# Nanobody design against a bacterial helix-turn-helix transcriptional regulator

Target, a bacterial helix-turn-helix transcriptional regulator: MPPVNDSPPETVPLLDLSEVLDALSDETRRRILLRLMGADFCCSSFQDLGPKTRLTYHFARLQHSGLIRVTKSGRRRILSLRGEEVEDRFPGVLRSVLESMTDADAAPTREARPATEI

Starting nanobody, numbered sequentially along the chain: QVQLQQSGGGLVQAGGSLRLSCAASGRTSDIRYTGWFRQAPGKEREFVGGIDLRNGITTYADSVRGRFTISRDDAKATVYLQMNSLKPEDTAVYYCATAEEFGLRLRSENFDIWGQGTQVTVSS

Predicted complex (target, then binder):
């Protein structure tokens, strides 16, 4: 994963509420975030959520929005949730979205719903 | 108040299987998450896996994914950790722990009620 899409070092503030909300609009991205609540994971830990090419796109969208941090450990890329930073910047936004999903989703879906065209 | 009683564990050869149990008593309807953690000698306690009891979503550390499975029996207020294809590096004291509230991070410091721990030893 090239550093071109990385935010500035360490504690970079989130850039934009619209970017966060756009990233949260996709069910697969929300499921990725739910999993990251428990631990940090490498990219391959999410292959049950869709094809590798589609997941790579989702990880990039999540990283760009500031919802996750991607760091290298050896040759692996480790994803972690930037939960505290997002809650500090936009109180209640991430928490409310993810809390509401746990009511709506009892099992993984076979296919994520397509995003609406803008 | 919630109390956790762990059972299972013991000595097994590499490649073997064990199932750990974490039975909750008391106000068990207040439990949102059950997590499994382990601590090897000289190491920090690490997350193994967990289950959100509201929606059933399970999460696993990379080191155990595909080998360990979390399940539950709601009638018995019990969560299980099925450990297959055990390796010597899985040797540790295993703990279950519970949390009552939704949280964005499910780290050990976010769990207030802990089981007593059970030793798992995997010999080569």
């Amino acid at each position: 994963m090239p550093p071109v899409n990385d935010s500035p070092p360490e504690t970079v503030p989130l850039l934009d509420l619209s970017e966060v909300l756009d990233a949260l609009s996709d069910e697969t991205r929300r499921r990725i975030l739910l999993r990251l609540m428990g631990a940090d994971f490498c990219c391959s830990s999410f292959q049950d959520l869709g094809p590798k090419t589609r997941l790579t796109y989702h990880f990039a969208r999540l990283q760009h929005s500031g919802l996750i941090r991607v760091t290298k450990s050896g040759r692996r890329r480790i994803l972690s949730l930037r939960g505290e930073e997002v809650e500090d910047r936009f109180p209640g936004v991430l928490r409310s979205v993810l809390e509401s999903m746990t009511d709506a989703d009892a099992a993984p879906t076979r296919e994520a719903r397509p995003a609406t065209e803008i | 108040q919630v109390q956790l009683q762990q059972s299972g564990g013991g000595l097994v050869q590499a490649g073997g299987s064990l199932r750990l149990s974490c039975a909750a008593s008391g106000r068990t309807s207040d439990i949102r998450y059950t997590g499994w953690f382990r601590q090897a000698p000289g190491k920090e306690r690490e997350f193994v896996g967990g289950i959100d009891l509201r929606n059933g979503i399970t999460t696993y550390a990379d080191s155990v994914r595909g080998r360990f499975t979390i399940s539950r029996d709601d009638a018995k207020a019990t969560v299980y950790l099925q450990m297959n294809s055990l390796k010597p590096e899985d040797t540790a004291v295993y703990y279950c722990a519970t949390a009552e509230e939704f949280g964005l991070r499910l780290r050990s410091e976010n769990f207030d009620i802990w089981g007593q721990g059970t030793q798992v030893t995997v010999s080569s």

All structures and binding effects here are computed predictions, not experimental measurements.

## The CDR3 and CDR2 loops

Design 1 makes F102W+L106N in the nanobody's CDR3. The starting design has no reliable pose, so the old residues have no assignable contacts. The predicted effect is negative. The placement stays uncertain, leaving no structural explanation.

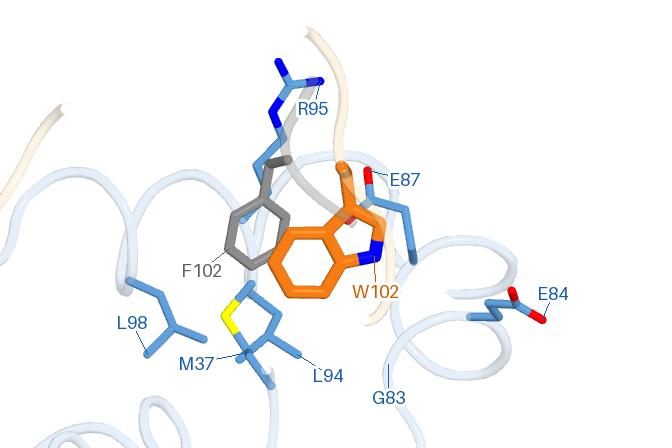
F102W near target M37, R95 and L98, with the old binder overlaid on the new pose; old side chains are gray, new ones orange and target residues blue. Throughout, dashed lines are the polar contacts of just the one model drawn; the text counts only contacts that most of the models share.

Design 2 returns to the starting CDR3 with A99P+E100G+G103R. It is predicted to bind more weakly than the start. Proline and glycine could alter the loop's shape, but no dependable pose supports that idea.

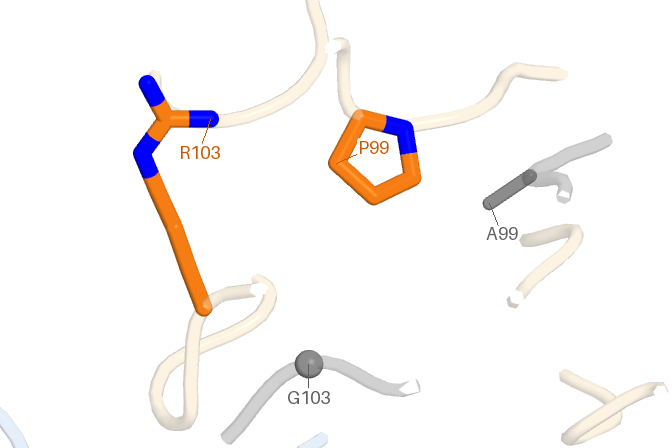
G103R and A99P, with no target residue close enough to draw.

Design 3 tries N55Y+T59V in CDR2, whose partners are also unknown. The pair is computed to be unfavorable, and the binding mode remains unresolved.

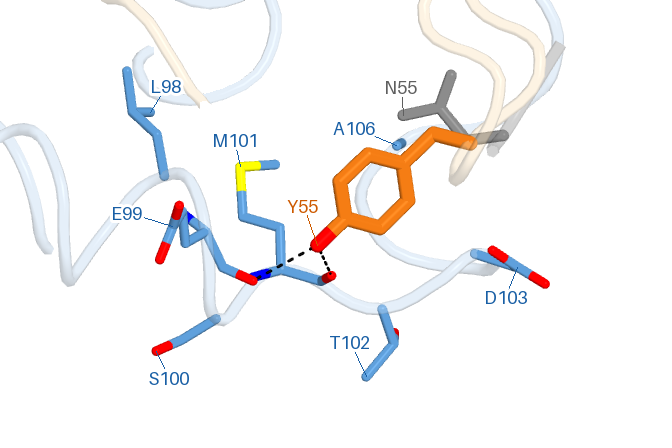
N55Y near target L98, E99, M101 and T102.

Design 4 combines R54G in CDR2 with L104Y in CDR3, again from the unplaced start. It is predicted to bind more tightly and becomes the running best. A defined pose emerges, with Y104 against target L81, G83, E84, E87, L94, R95 and L98, hydrogen-bonding to E87 and the R95 backbone. G54 has no consistent partner. Tyrosine plausibly suits this mixed greasy and polar site, though neither edit is tested alone.

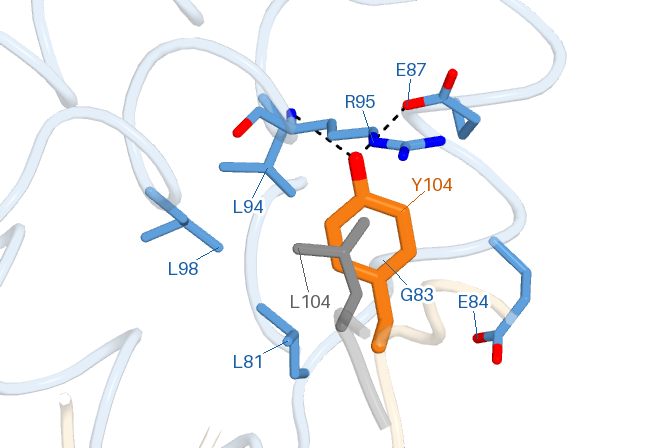
L104Y among target L81, E87, L94, R95 and L98.

Design 5 makes T34S+I57L+Y104L. Binder T34 has no regular contact, I57 rests against target M101 and T102, and Y104 occupies the site just described. The predicted effect is negative. The pose becomes uncertain, perhaps because leucine cannot supply the tyrosine's hydrogen bonds, although the other edits may contribute.

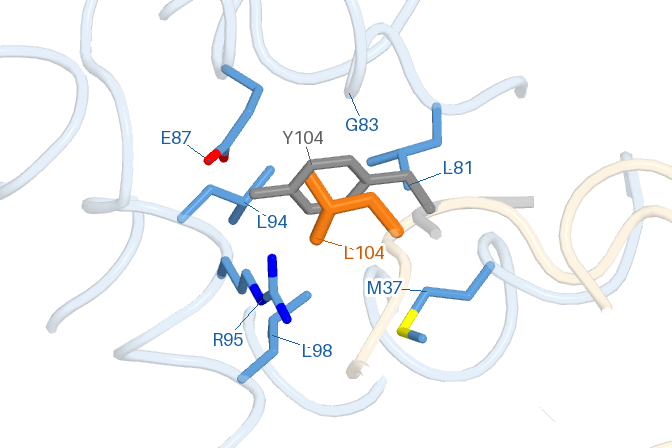
Y104L near target E87, L94, R95 and L98.

## CDR2 and its neighboring loops

Design 6 makes the single edit N55R, where asparagine only grazes target L98, E99, M101 and D103. The edit is computed to be favorable and joins the running best. R55 hydrogen-bonds to the backbone of target L98. Arginine's reach probably helps, and its charge may suit the acidic surroundings.

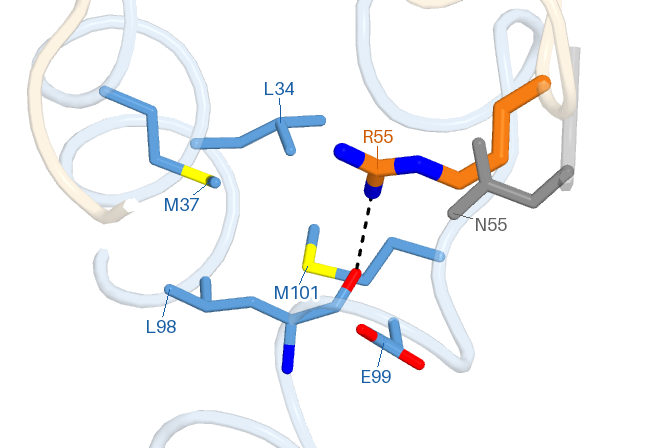
N55R beside target L98, E99 and M101.

Design 7 makes I57N+R105Y. I57 now lies against target L34 and T102, while R105 forms a salt bridge with target D40. The design is predicted to bind much more weakly, and no clear pose survives. Giving up a hydrophobic contact, a charge pair or both could be responsible.

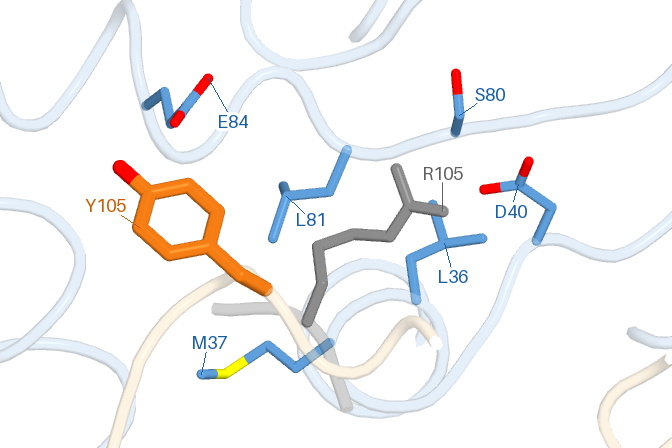
R105Y near target M37, D40 and E84.

Design 8 applies T59A+Y104T, shrinking both the threonine that touches target G38 and the tyrosine bonded to target E87 and R95. The predicted effect is strongly negative. The nanobody can no longer be placed reliably. Threonine is probably too short to span the tyrosine's site, though T59A may share the cost.

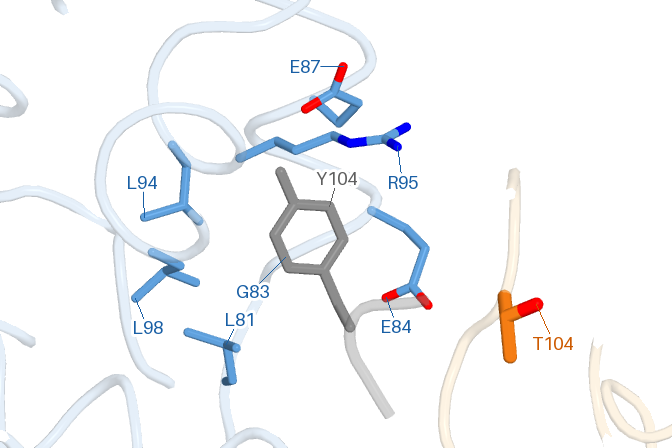
Y104T overlaid on the earlier design's pose, near target E87, L94, R95 and L98.

Design 9 makes I57K+T59V, replacing the isoleucine against target L34 and T102 and the threonine against target G38. This is computed to be highly unfavorable, and the pose is lost. A charge beside L34 may be poorly tolerated, or the hydroxyl of T59 may matter.

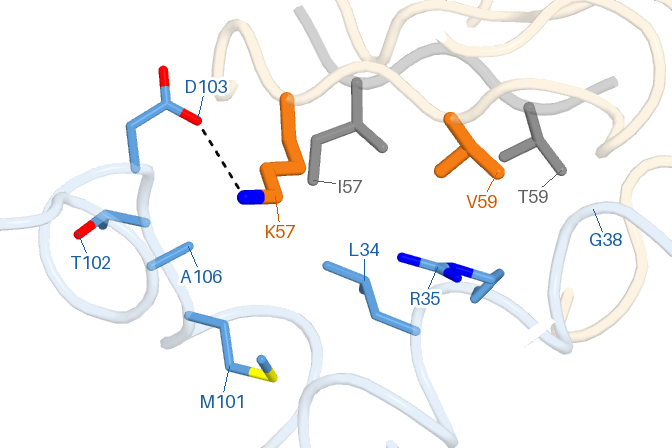
I57K and T59V near target L34, R35, G38 and T102.

Design 10 makes I57V alone, trimming the side chain that meets target L34 and T102. Predicted binding is essentially unchanged, so the running best keeps isoleucine. V57 retains both contacts and also touches target A106, suggesting that a smaller branched hydrophobe is enough.

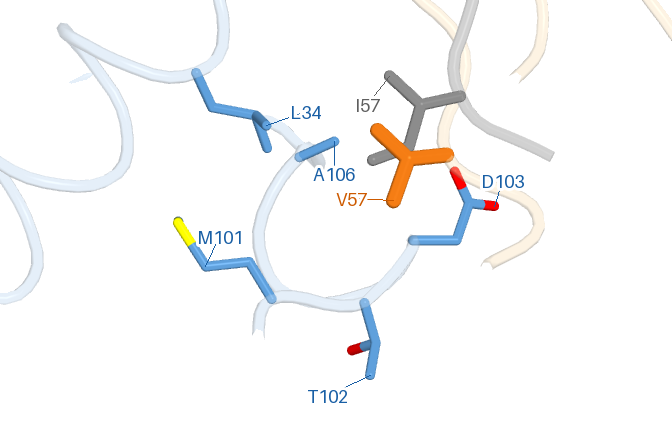
I57V beside target L34, T102 and A106.

Design 11 makes R32L+R55N+R105G. Binder R32 pairs with target E99 but sits near the like-charged target R95, R55 bonds to the target L98 backbone, and R105 pairs with target D40. Much weaker binding is predicted, with no trustworthy pose. Undoing the favorable N55R probably explains part of this, and the lost salt bridges may outweigh any relief from repulsion.

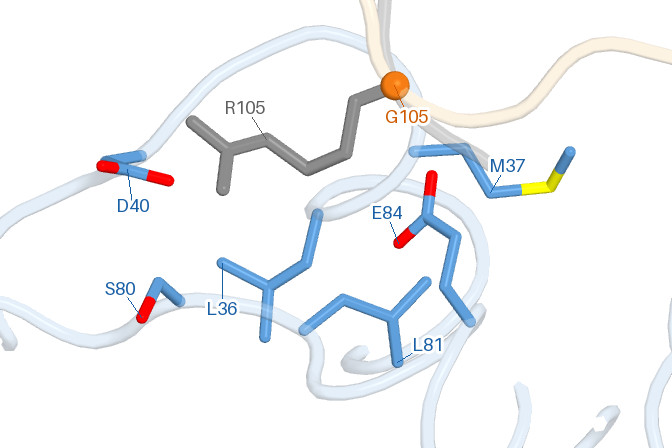
R105G overlaid on the earlier design's pose, near target M37, D40 and E84.

Design 12 makes L106I, at a CDR3 leucine that rests on target G38. The edit is computed to be unfavorable. I106 still meets G38 and adds contact with target M37, including a hydrogen bond between backbones, so the contacts do not explain the result.

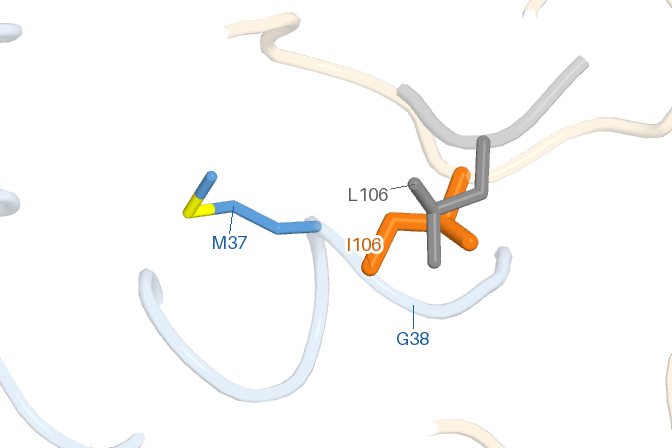
L106I beside target M37 and G38.

Design 13 combines D52N+G54K+G103R. Binder D52 and G54 have no stable partners, and G103 only brushes target M37. The predicted effect is positive, and all three edits enter the running best. None of them gains a firm contact. Elsewhere, I57 regains target M101 and R55 loses its bond to target L98. Each edit makes the nanobody more positive, which may suit this acidic surface, but the contacts leave the cause open.

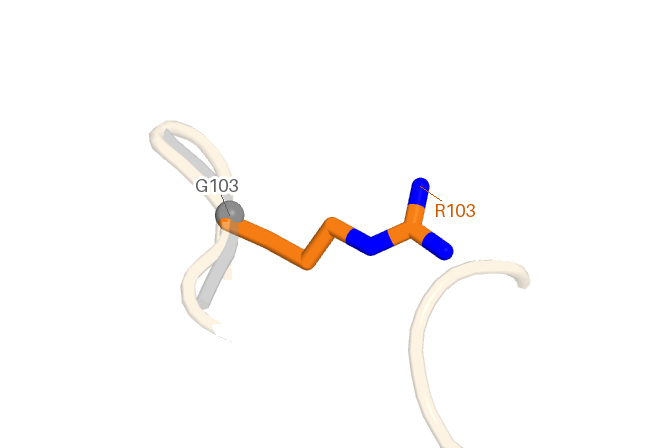
G103R, with no target residue near enough to show.

Design 14 makes Y33S+I57V. Y33, in CDR1, lightly touches target M37 and E99, while I57 lies against target L34, M101 and T102. The design is predicted to bind much more tightly and becomes the running best.

S33 has no lasting contact, and V57 keeps the isoleucine's partners. Around them, N52 gains a hydrogen bond to target E99, K54 meets that same glutamate and R55 reaches target T102, while T59 leaves target R35. Since I57V was neutral in an earlier background, removing the bulky tyrosine may be what lets CDR2 settle, though Y33S is not tested alone.

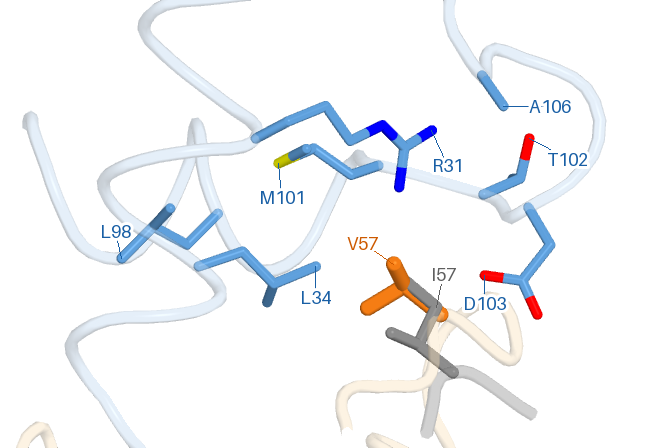
I57V among target L34, M101, T102 and D103.

## The loop contacts around target E87 to T102

Design 15 makes N52D+Y104L. N52 hydrogen-bonds to target E99, and Y104 to target E87 and the R95 backbone. The pair is computed to be very unfavorable. The pose shifts, and D52 and K54 lose touch with E99, plausibly because aspartate repels it. L104 still meets target G83, E87, L94 and L98 but forms no hydrogen bonds. R55 trades its bond to the target S100 backbone for bonds to the L98 and M101 backbones, evidently without making up the loss.

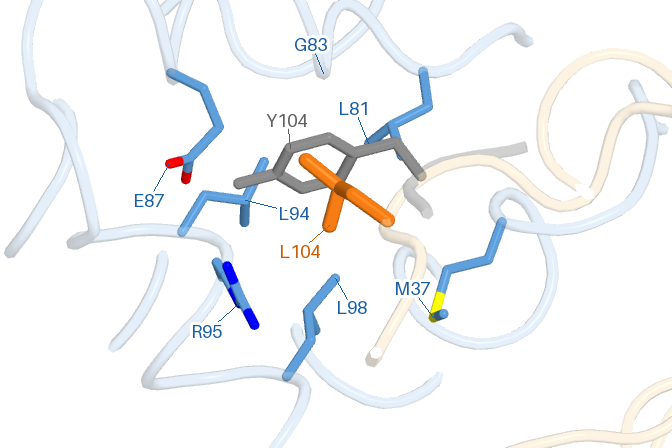
Y104L among target G83, E87, L94 and L98.

Design 16 makes R55Y+V57N. R55 bonds to the target S100 backbone and touches T102, while V57 contacts target L34, M101 and T102. The predicted effect is large and negative. Y55 bonds to the target E99 backbone and lies against E99 and M101, but N57 only skims target L34 and A106. K54, T59 and Y104 lose contact with target E99, L34 and E84, respectively. Losing the charge at 55 or the hydrophobe at 57 may loosen the fit.

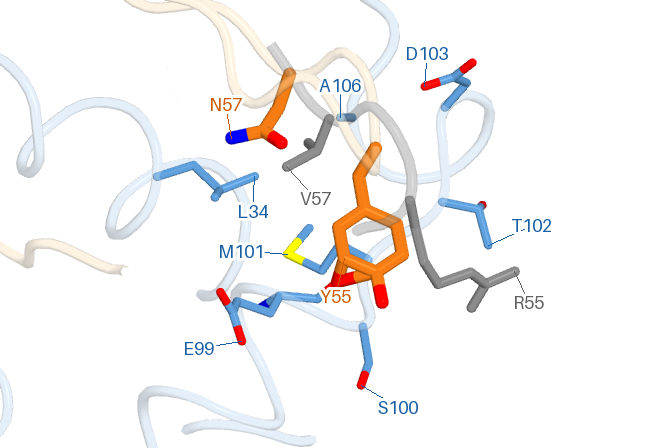
R55Y and V57N near target L34, E99, S100, M101 and T102.

Design 17 makes F102E alone, replacing a ring set among target M37, R95, L98 and E99. It is predicted to bind far more weakly, and its placement becomes uncertain. Glutamate probably fails to cover the methionine and leucine while bringing a negative charge close to E99.

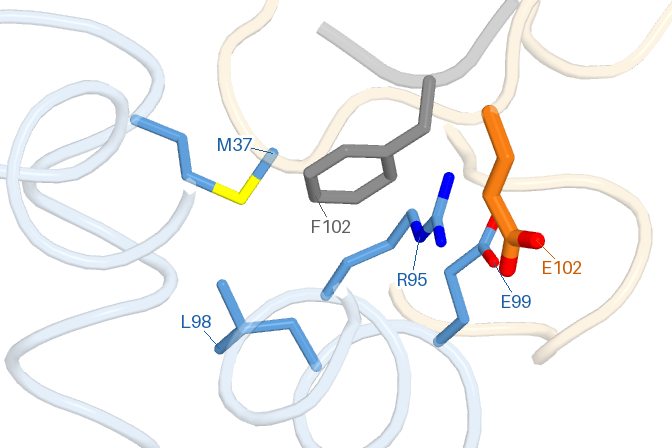
F102E overlaid on the earlier design's pose, among target M37, R95, L98 and E99.

Design 18 makes R103N+Y104W. R103 has only a glancing contact with target M37, whereas Y104 is hydrogen-bonded within its site. The change is computed to be strongly unfavorable. N103 remains peripheral, and W104 keeps most of the tyrosine's neighbors but loses target L98 and the hydrogen bonds. R105 gains a bond to the target L81 backbone, yet N52 and K54 lose their hydrogen bond and contact with target E99, respectively, and R55 loses its bond to target S100. Ring bulk seems no substitute for the hydroxyl, though removing R103's charge may also count.

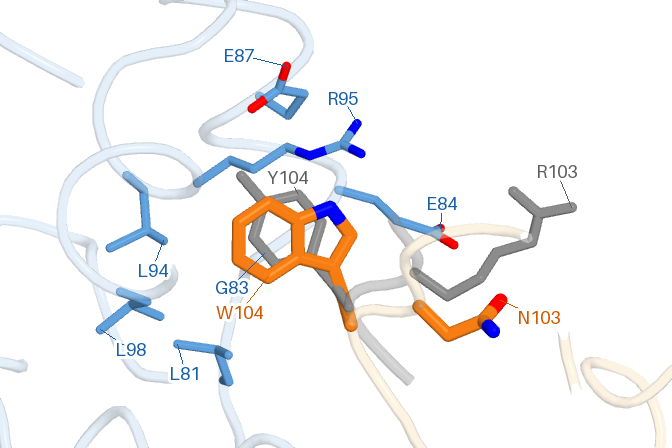
Y104W and R103N, with target L81, E87, L94, R95 and L98.

## The whole interface

The best overall is design 14, which carries Y33S+D52N+R54K+N55R+I57V+G103R+L104Y and is predicted to bind much more tightly than the start, with a well-defined interface.

Final nanobody: QVQLQQSGGGLVQAGGSLRLSCAASGRTSDIRSTGWFRQAPGKEREFVGGINLKRGVTTYADSVRGRFTISRDDAKATVYLQMNSLKPEDTAVYYCATAEEFRYRLRSENFDIWGQGTQVTVSS

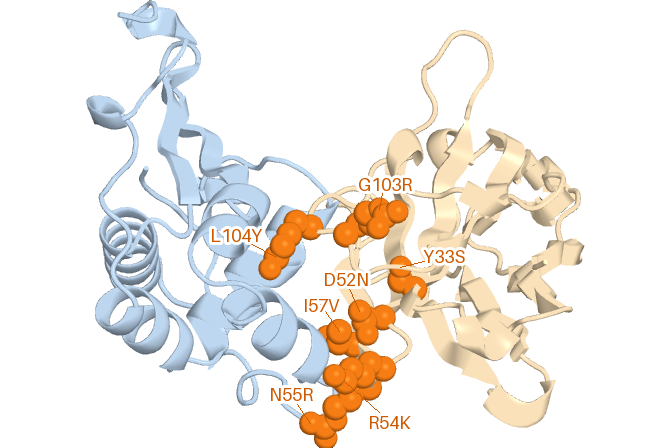
The final complex, with the target pale blue, the binder pale orange and side chains that differ from the start as orange spheres.

In CDR3, the predictions favor tyrosine at 104, where it covers target L94 and L98 and bonds to E87 and the R95 backbone. They also favor phenylalanine at 102, against target M37 and L98, and leucine over isoleucine at 106, beside target M37 and G38.

In CDR2, they favor neutral N52 and positive K54 at target E99, a long hydrogen-bond donor such as R55 for the target backbone near S100, and valine or isoleucine at 57 against target L34, M101 and T102. A small residue at binder position 33 may help this loop fit. Binder T58 bonds to target D103 and T59 meets target L34. Framework F47, D62 and R65 contact target G38, F41/S45 and R35, respectively, but are untested, and the last pairing brings like charges together.

The predictions argue against acidic residues facing target E99, polar or charged residues at binder position 57, and replacing Y104 with leucine, threonine or tryptophan. Only F102E and L106I are isolated as unfavorable, so the other cautions are inferences from combined edits.